Engineer: The target is macrophage migration inhibitory factor (MIF) from Eubacteriales: MPRITVKTNVFLNREKKYRMTLEFKEAIELIPCEKASFVMADFEDEAFMLFGDEAASDPCAAIEVAVIQDAIDKYDKEIFVQVLARMTETVMKYTQIPEDRIFAYYRNSPLWTYKRQDIIGTLVHV

The starting minibinder is: MFTKMAEEKMKKYGITEEQYDEALIRASILLVQNPDYQNMSSEEKDDLSFALMDDIMREQQEANQ

In silico complex, binder last:
Amino acid sequence: MPRITVKTNVFLNREKKYRMTLEFKEAIELIPCEKASFVMADFEDEAFMLFGDEAASDPCAAIEVAVIQDAIDKYDKEIFVQVLARMTETVMKYTQIPEDRIFAYYRNSPLWTYKRQDIIGTLVHV
Amino acid sequence: MFTKMAEEKMKKYGITEEQYDEALIRASILLVQNPDYQNMSSEEKDDLSFALMDDIMREQQEANQ
Repeated sequence: MPRITVKTNVFLNREKKYRMTLEFKEAIELIPCEKASFVMADFEDEAFMLFGDEAASDPCAAIEVAVIQDAIDKYDKEIFVQVLARMTETVMKYTQIPEDRIFAYYRNSPLWTYKRQDIIGTLVHV
Repeated sequence: MFTKMAEEKMKKYGITEEQYDEALIRASILLVQNPDYQNMSSEEKDDLSFALMDDIMREQQEANQ
């Protein structure tokens, strides 16, 4: 059940946000235990962001993918690297931000709930 | 899969998905060049960007003929 957050100082119109979410869903399908139908994406565009030694308005972005911690431990690390690479390509496509100004990373969560149930325990027993 | 807007615009102008994506990207380049850009709200930026997309897609339609 991945949650994807894009933070950028670039303006994104609503159509770009929709198109990027579709590409993020495709990237998530590389992870065997993840489902595109459960992707939640949010965008913090036009953010005040500083990257480097000087206060620059140069375009930049951060991509955070929240995943269940056990999923990363269970599957091949290379799959997870490929997912972030595809999401980075998507951000580059719609923002023209240079690759060296984009960070992408996972955020592991040891406890999740959905429909007021602990989904970590469910994944472990399935 | 396409967004609803992409399906509607591609049919309306007879353009490819590649041309639609090009229009979306080119509109954002033109948007930031607008003299009033720094004073525009997010809603105004949305509206202008879609108007710019329509202009570009009209040009693409004419070029395909």

Analyst: Every structure and binding outcome we discuss is a computational prediction rather than a measurement.

Engineer: The first design substitutes N39S, E43D and D47A in the binder. None of the original residues, in a loop and helix 3, consistently touches the target. What happens?

Analyst: It ranks worse than the start. The replacements make no lasting contacts either, and binder D46 stops resting against target N13. The effect may be indirect, and I can't assign it to one substitution.

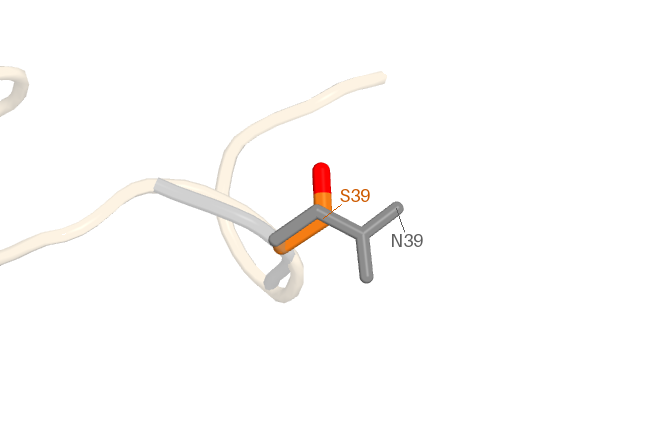
N39S has no target residue near enough to draw; close-ups show old side chains in gray, new ones in orange and target residues in blue. Dashes in these pictures mark polar contacts in a single prediction; the text follows the consensus of the predictions, so the two can differ.

Engineer: What about S28G, D46E and F50Y? In helix 2, S28 hydrogen-bonds to target K16. In helix 3, D46 touches target N13 and holds R14 by a salt bridge and a backbone hydrogen bond, while F50 lies against target N13 and E15.

Analyst: This ranks better and becomes the current lead. Y50 keeps the ring's contacts and adds hydrogen bonds to the backbone of target R14 and E15. Binder E46 keeps the backbone bond without the salt bridge, and G28 only grazes target K16. The new hydroxyl plausibly helps, though three substitutions arrive together.

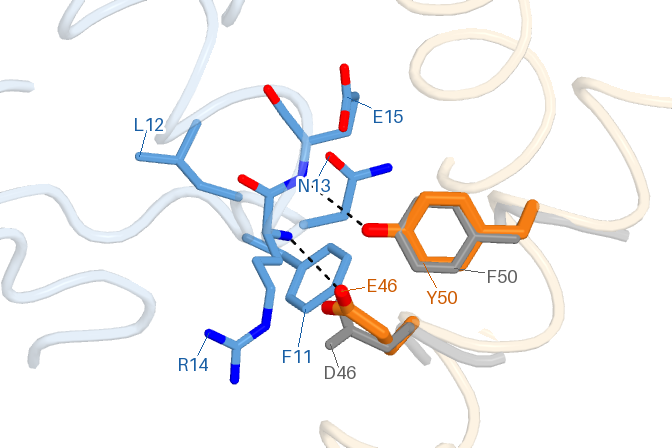
D46E and F50Y beside target residues F11 through E15.

Engineer: And L31K? That helix 2 leucine sits against target F11.

Analyst: It comes out far behind the current lead in the prediction. Lysine still reaches F11, but binder L24 loses contact with target R19. A charged side chain probably suits that aromatic surface poorly.

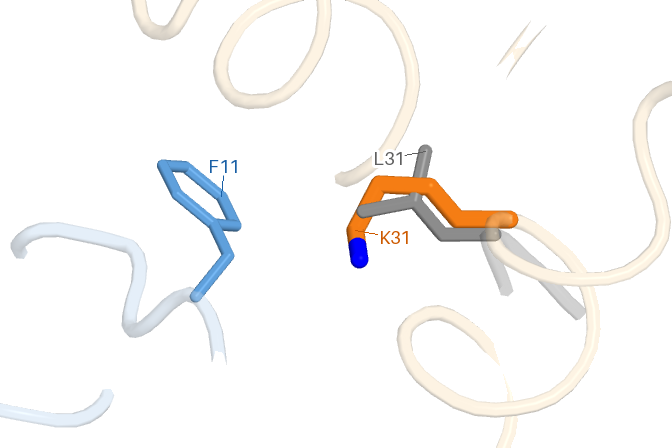
L31K beside target F11.

Engineer: Next are I29V, N39S and E46D. I29, in helix 2, touches target Q96, N39 has no regular partner, and binder E46 meets target N13 and the R14 backbone.

Analyst: That design ranks worse. Aspartate preserves those contacts, but the shorter valine loses target Q96. Binder D21 also loses a hydrogen bond to target Y94, and binder L24 its contact with R19. Looser contact along helix 2 may be responsible.

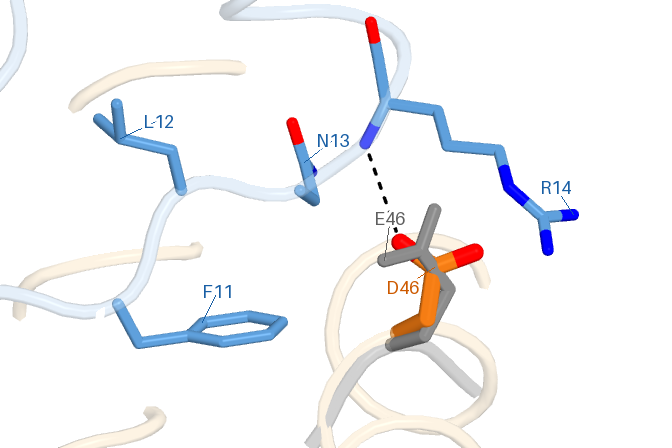
E46D with target F11, L12, N13 and R14.

Engineer: How does K4P fare? This helix 1 lysine has no persistent target contact.

Analyst: It comes out ahead in the prediction and joins the current lead. Proline has no lasting contact either, but binder E17 and Y20 now lean on target R19. It may stiffen the start of the helix and help position its neighbours.

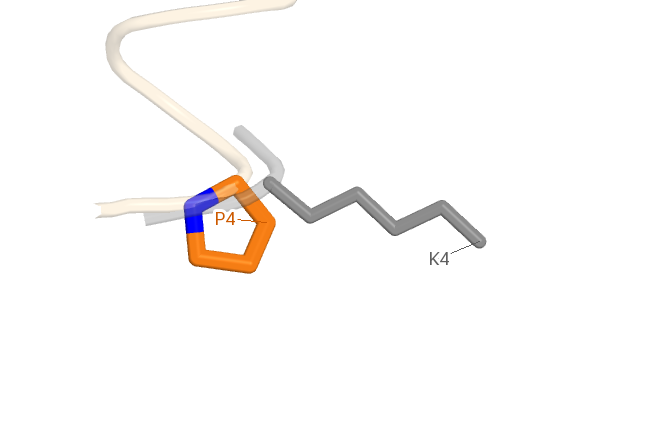
K4P, with no target residue close enough to show.

Engineer: Now F2Q with D21E. F2, in the opening loop, touches target L22. D21, in helix 2, forms salt bridges with target R19 and K93, hydrogen-bonds to Y94 and sits near the like-charged E23.

Analyst: The pair ranks better, so both enter the current lead. Q2 trades the L22 contact for a hydrogen bond to target R19, and binder M1 takes over L22. E21 retains the aspartate's interactions and also lies against target K93. Either the added reach or the new bond could explain the gain.

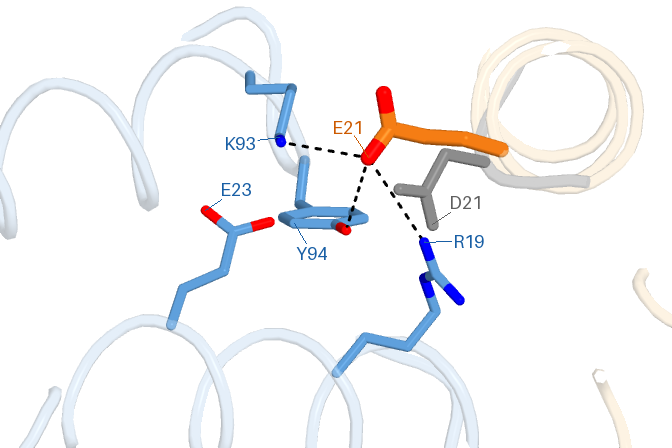
D21E among target R19, E23, K93 and Y94.

Engineer: What of E46M and Y50E? Between them, the old residues cover target N13, R14 and E15 and hydrogen-bond to the backbone there.

Analyst: They rank far worse. M46 only brushes target F11, and E50 has no stable contact. Losing the backbone bonds probably matters, and target E15 may repel the new glutamate.

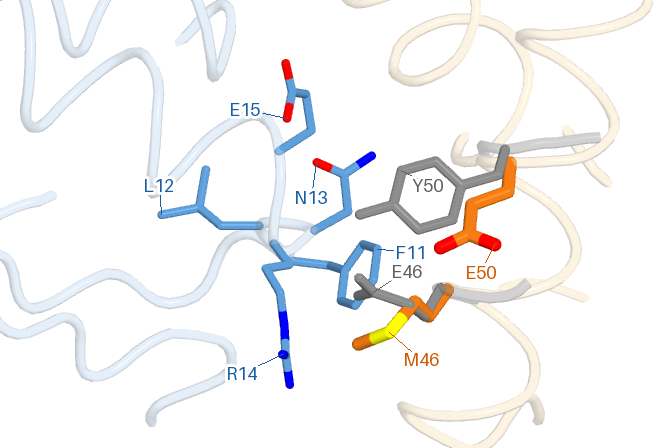
E46M and Y50E alongside target F11 through E15.

Engineer: And E46L alone, replacing the glutamate that touches target N13 and R14 and bonds to the R14 backbone?

Analyst: The prediction puts it far behind. Leucine touches target F11 and N13, but its side chain cannot hydrogen-bond, and binder I25, I29 and Y50 lose contacts too. This suggests that position 46 needs a hydrogen-bond acceptor.

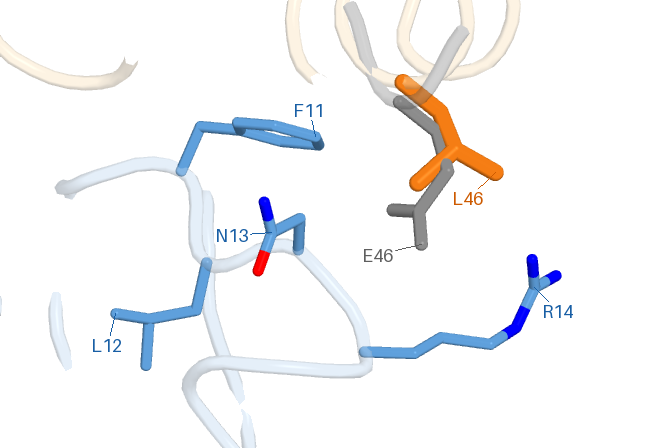
E46L near target F11, L12, N13 and R14.

Engineer: Consider T3N with M5Y. The loop residue T3 hydrogen-bonds to target E15 and nestles against E15 and Y18. M5, in helix 1, also touches E15.

Analyst: This ranks far worse. N3 keeps the hydrogen bond but loses the packing, while Y5 still touches E15. Binder Y50 loses its hold on target N13 and the R14 backbone. Threonine's methyl may be missed, or the bulky Y5 may disturb Y50.

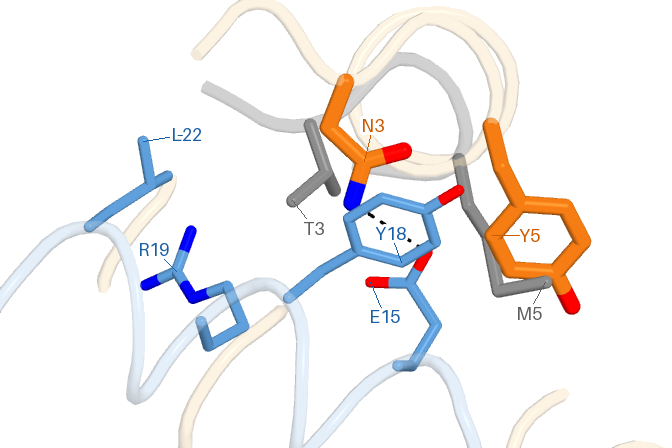
T3N and M5Y with target E15, Y18, R19 and L22.

Engineer: What about E17R and L24I in helix 2? Binder E17 forms a salt bridge with target R19, and L24 sits among target E15, K16, R19 and Y94.

Analyst: They come out far behind in the prediction. Isoleucine keeps the same partners, but arginine hardly reaches R19, and binder Y20 and E21 lose some packing. Charge repulsion is a plausible cause, as is isoleucine's different branching.

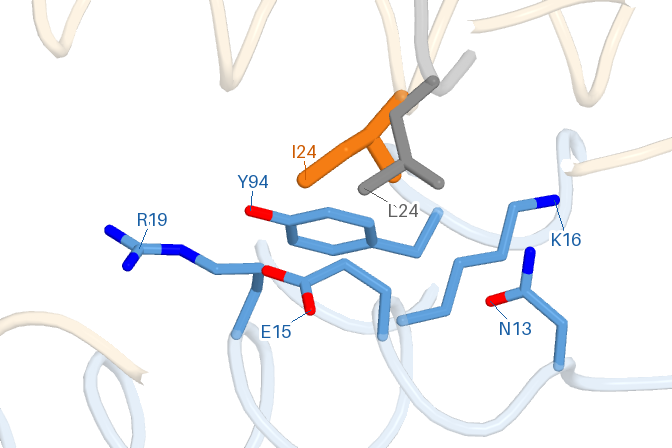
L24I amid target N13, E15, K16, R19 and Y94.

Engineer: Next is S42T, in helix 3. The serine hydrogen-bonds to the target's E46.

Analyst: It ranks about level, so the current lead stays. Threonine makes the same bond, and its extra methyl seems to add little.

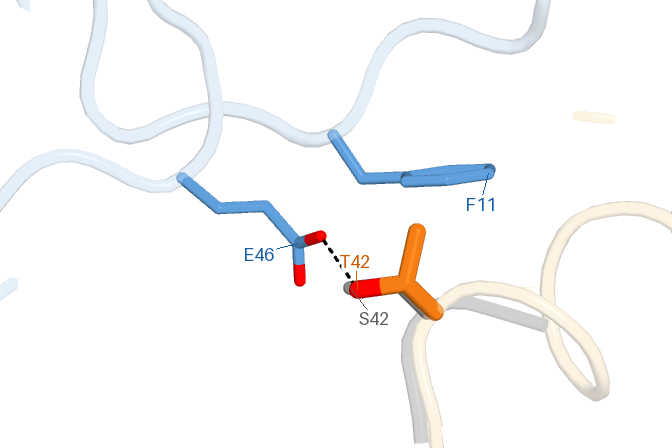
S42T beside target F11 and E46.

Engineer: And I25L? That helix 2 isoleucine rests on target K93 and Y94.

Analyst: The ranking hardly moves, and I25 stays. Leucine keeps both partners, so either hydrophobic shape appears to serve. Elsewhere, binder E46 gains a salt bridge to target R14, while binder L24 and I29 lose some packing.

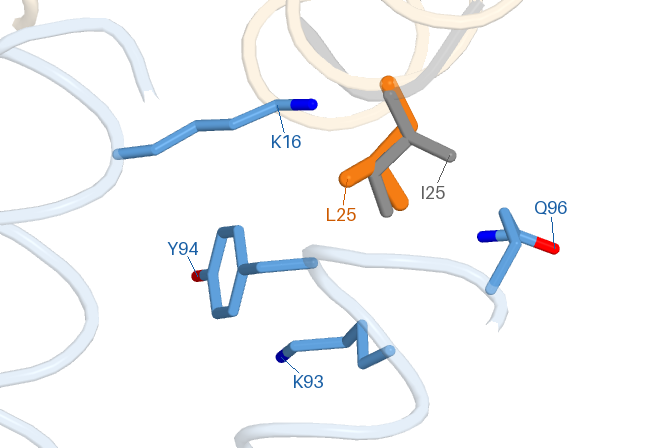
I25L with target K16, K93, Y94 and Q96.

Engineer: How about E17P and S42Y, replacing the salt bridge partner of target R19 and the hydrogen-bond partner of target E46?

Analyst: It is roughly a tie, and neither is kept. Proline loses the bridge, while tyrosine spreads over target F11, D45 and E46 and hydrogen-bonds to target K17, D45 and the L12 backbone. Gain and loss may cancel, or neither may matter much.

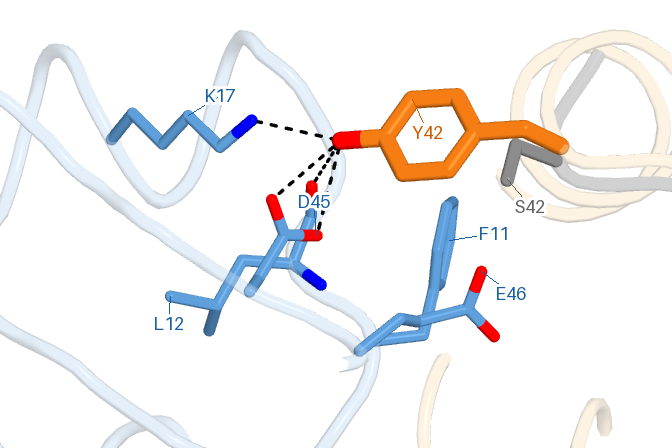
S42Y among target F11, L12, K17, D45 and E46.

Engineer: What does Y20F do? This helix 2 tyrosine touches target E15 and R19 and hydrogen-bonds to E15.

Analyst: It ranks about the same and isn't carried forward. The ring keeps both contacts without the bond, and binder E46 gains a salt bridge to target R14. This hydroxyl looks dispensable.

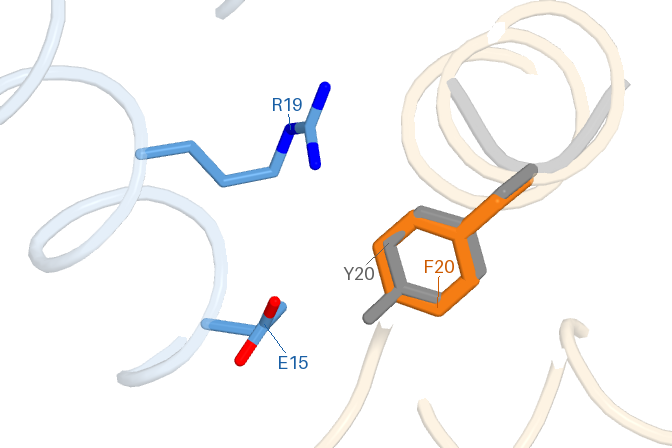
Y20F beside target E15 and R19.

Engineer: Take T3Y with Y50K. Binder T3 touches target E15 and Y18 and hydrogen-bonds to E15, while Y50 rests on target N13 and E15 and bonds to the backbone of R14 and E15. How does that design fare?

Analyst: It ranks far worse. The binder cannot be placed reliably, so there are no contacts to explain the result. Crowding at position 3 or the loss of Y50's ring and hydroxyl could be involved.

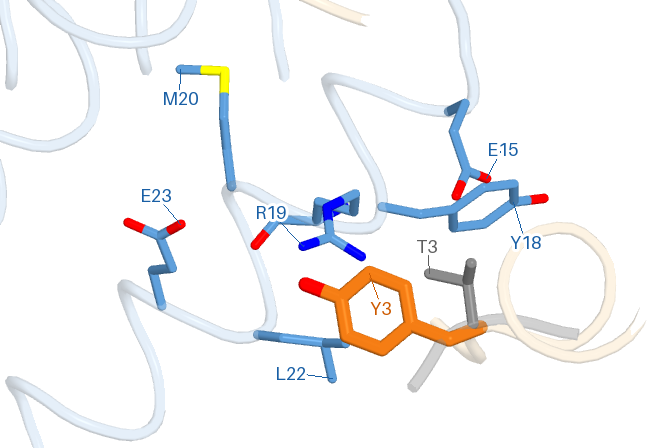
T3Y, laid onto the earlier design's pose, near target E15, Y18, R19 and L22.

Engineer: Then M1G and Q2L? In the opening loop, M1 touches target L22, and Q2 hydrogen-bonds to target R19.

Analyst: The prediction is about even, leaving the current lead unchanged. G1 only skims target L22 and E26, and L2 skims R19 and L22. The original contacts at this tip probably contribute little.

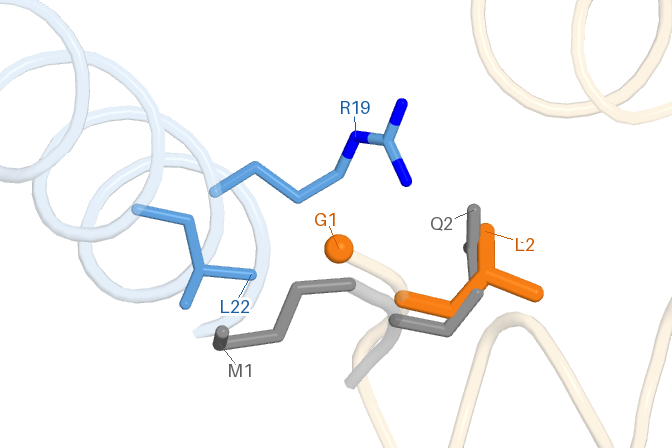
M1G and Q2L near target R19 and L22.

Engineer: What about E21D and Y50F? E21 pairs with target R19 and K93, lies against K93 and bonds to Y94. Y50 bonds to the backbone of target R14 and E15.

Analyst: This design ranks worse. D21 keeps both salt bridges but loses the K93 packing and the Y94 bond. F50 touches target N13, R14 and E15 without hydrogen-bonding. Glutamate's reach, tyrosine's hydroxyl or both probably help.

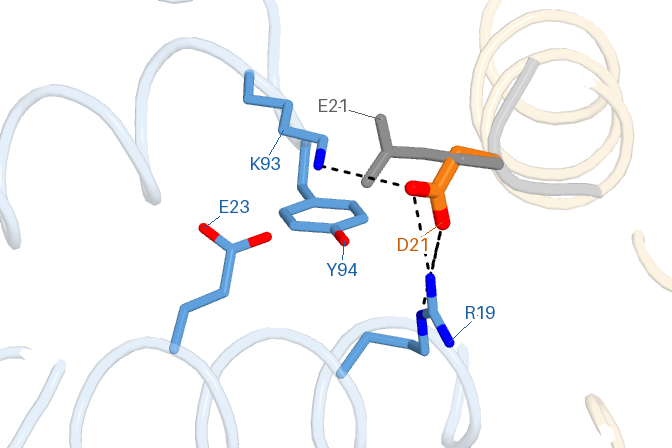
E21D with target R19, E23, K93 and Y94.

Engineer: Which design is best overall?

Analyst: The one carrying F2Q, K4P, D21E, S28G, D46E and F50Y. It ranks far better than the start, with a confidently predicted interface: MQTPMAEEKMKKYGITEEQYEEALIRAGILLVQNPDYQNMSSEEKEDLSYALMDDIMREQQEANQ

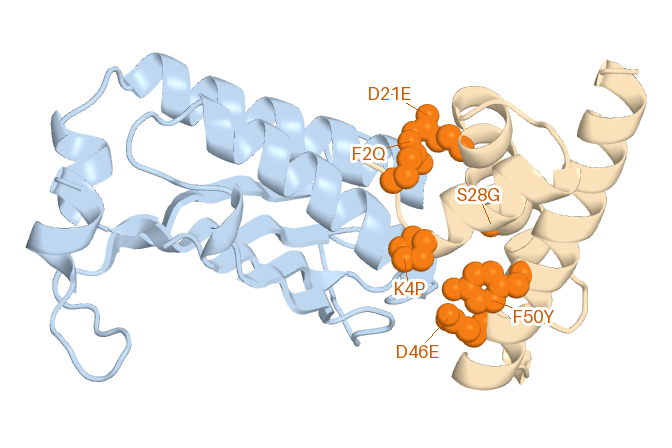
The final complex, with the target pale blue, the binder pale orange and side chains that differ from the start as orange spheres.

Engineer: What does this target want from a binder?

Analyst: The predictions favor hydrogen bonds to the backbone of target R14 and E15, from an acidic residue at binder position 46 and probably tyrosine at 50. In helix 2, they favor glutamate at 21 between target R19 and K93, leucine at 31 against target F11, and hydrophobic residues at 24 and 25. Near the binder's start, they favor proline at 4 and seemingly a compact threonine at 3. Positions 1, 2, 20, 25 and 42 tolerate the substitutions tried.

They disfavor a hydrophobic residue at 46 and lysine at 31. Charge at 50, larger residues at 3 and 5, and E17R with L24I also look risky, though that evidence comes only from combined substitutions.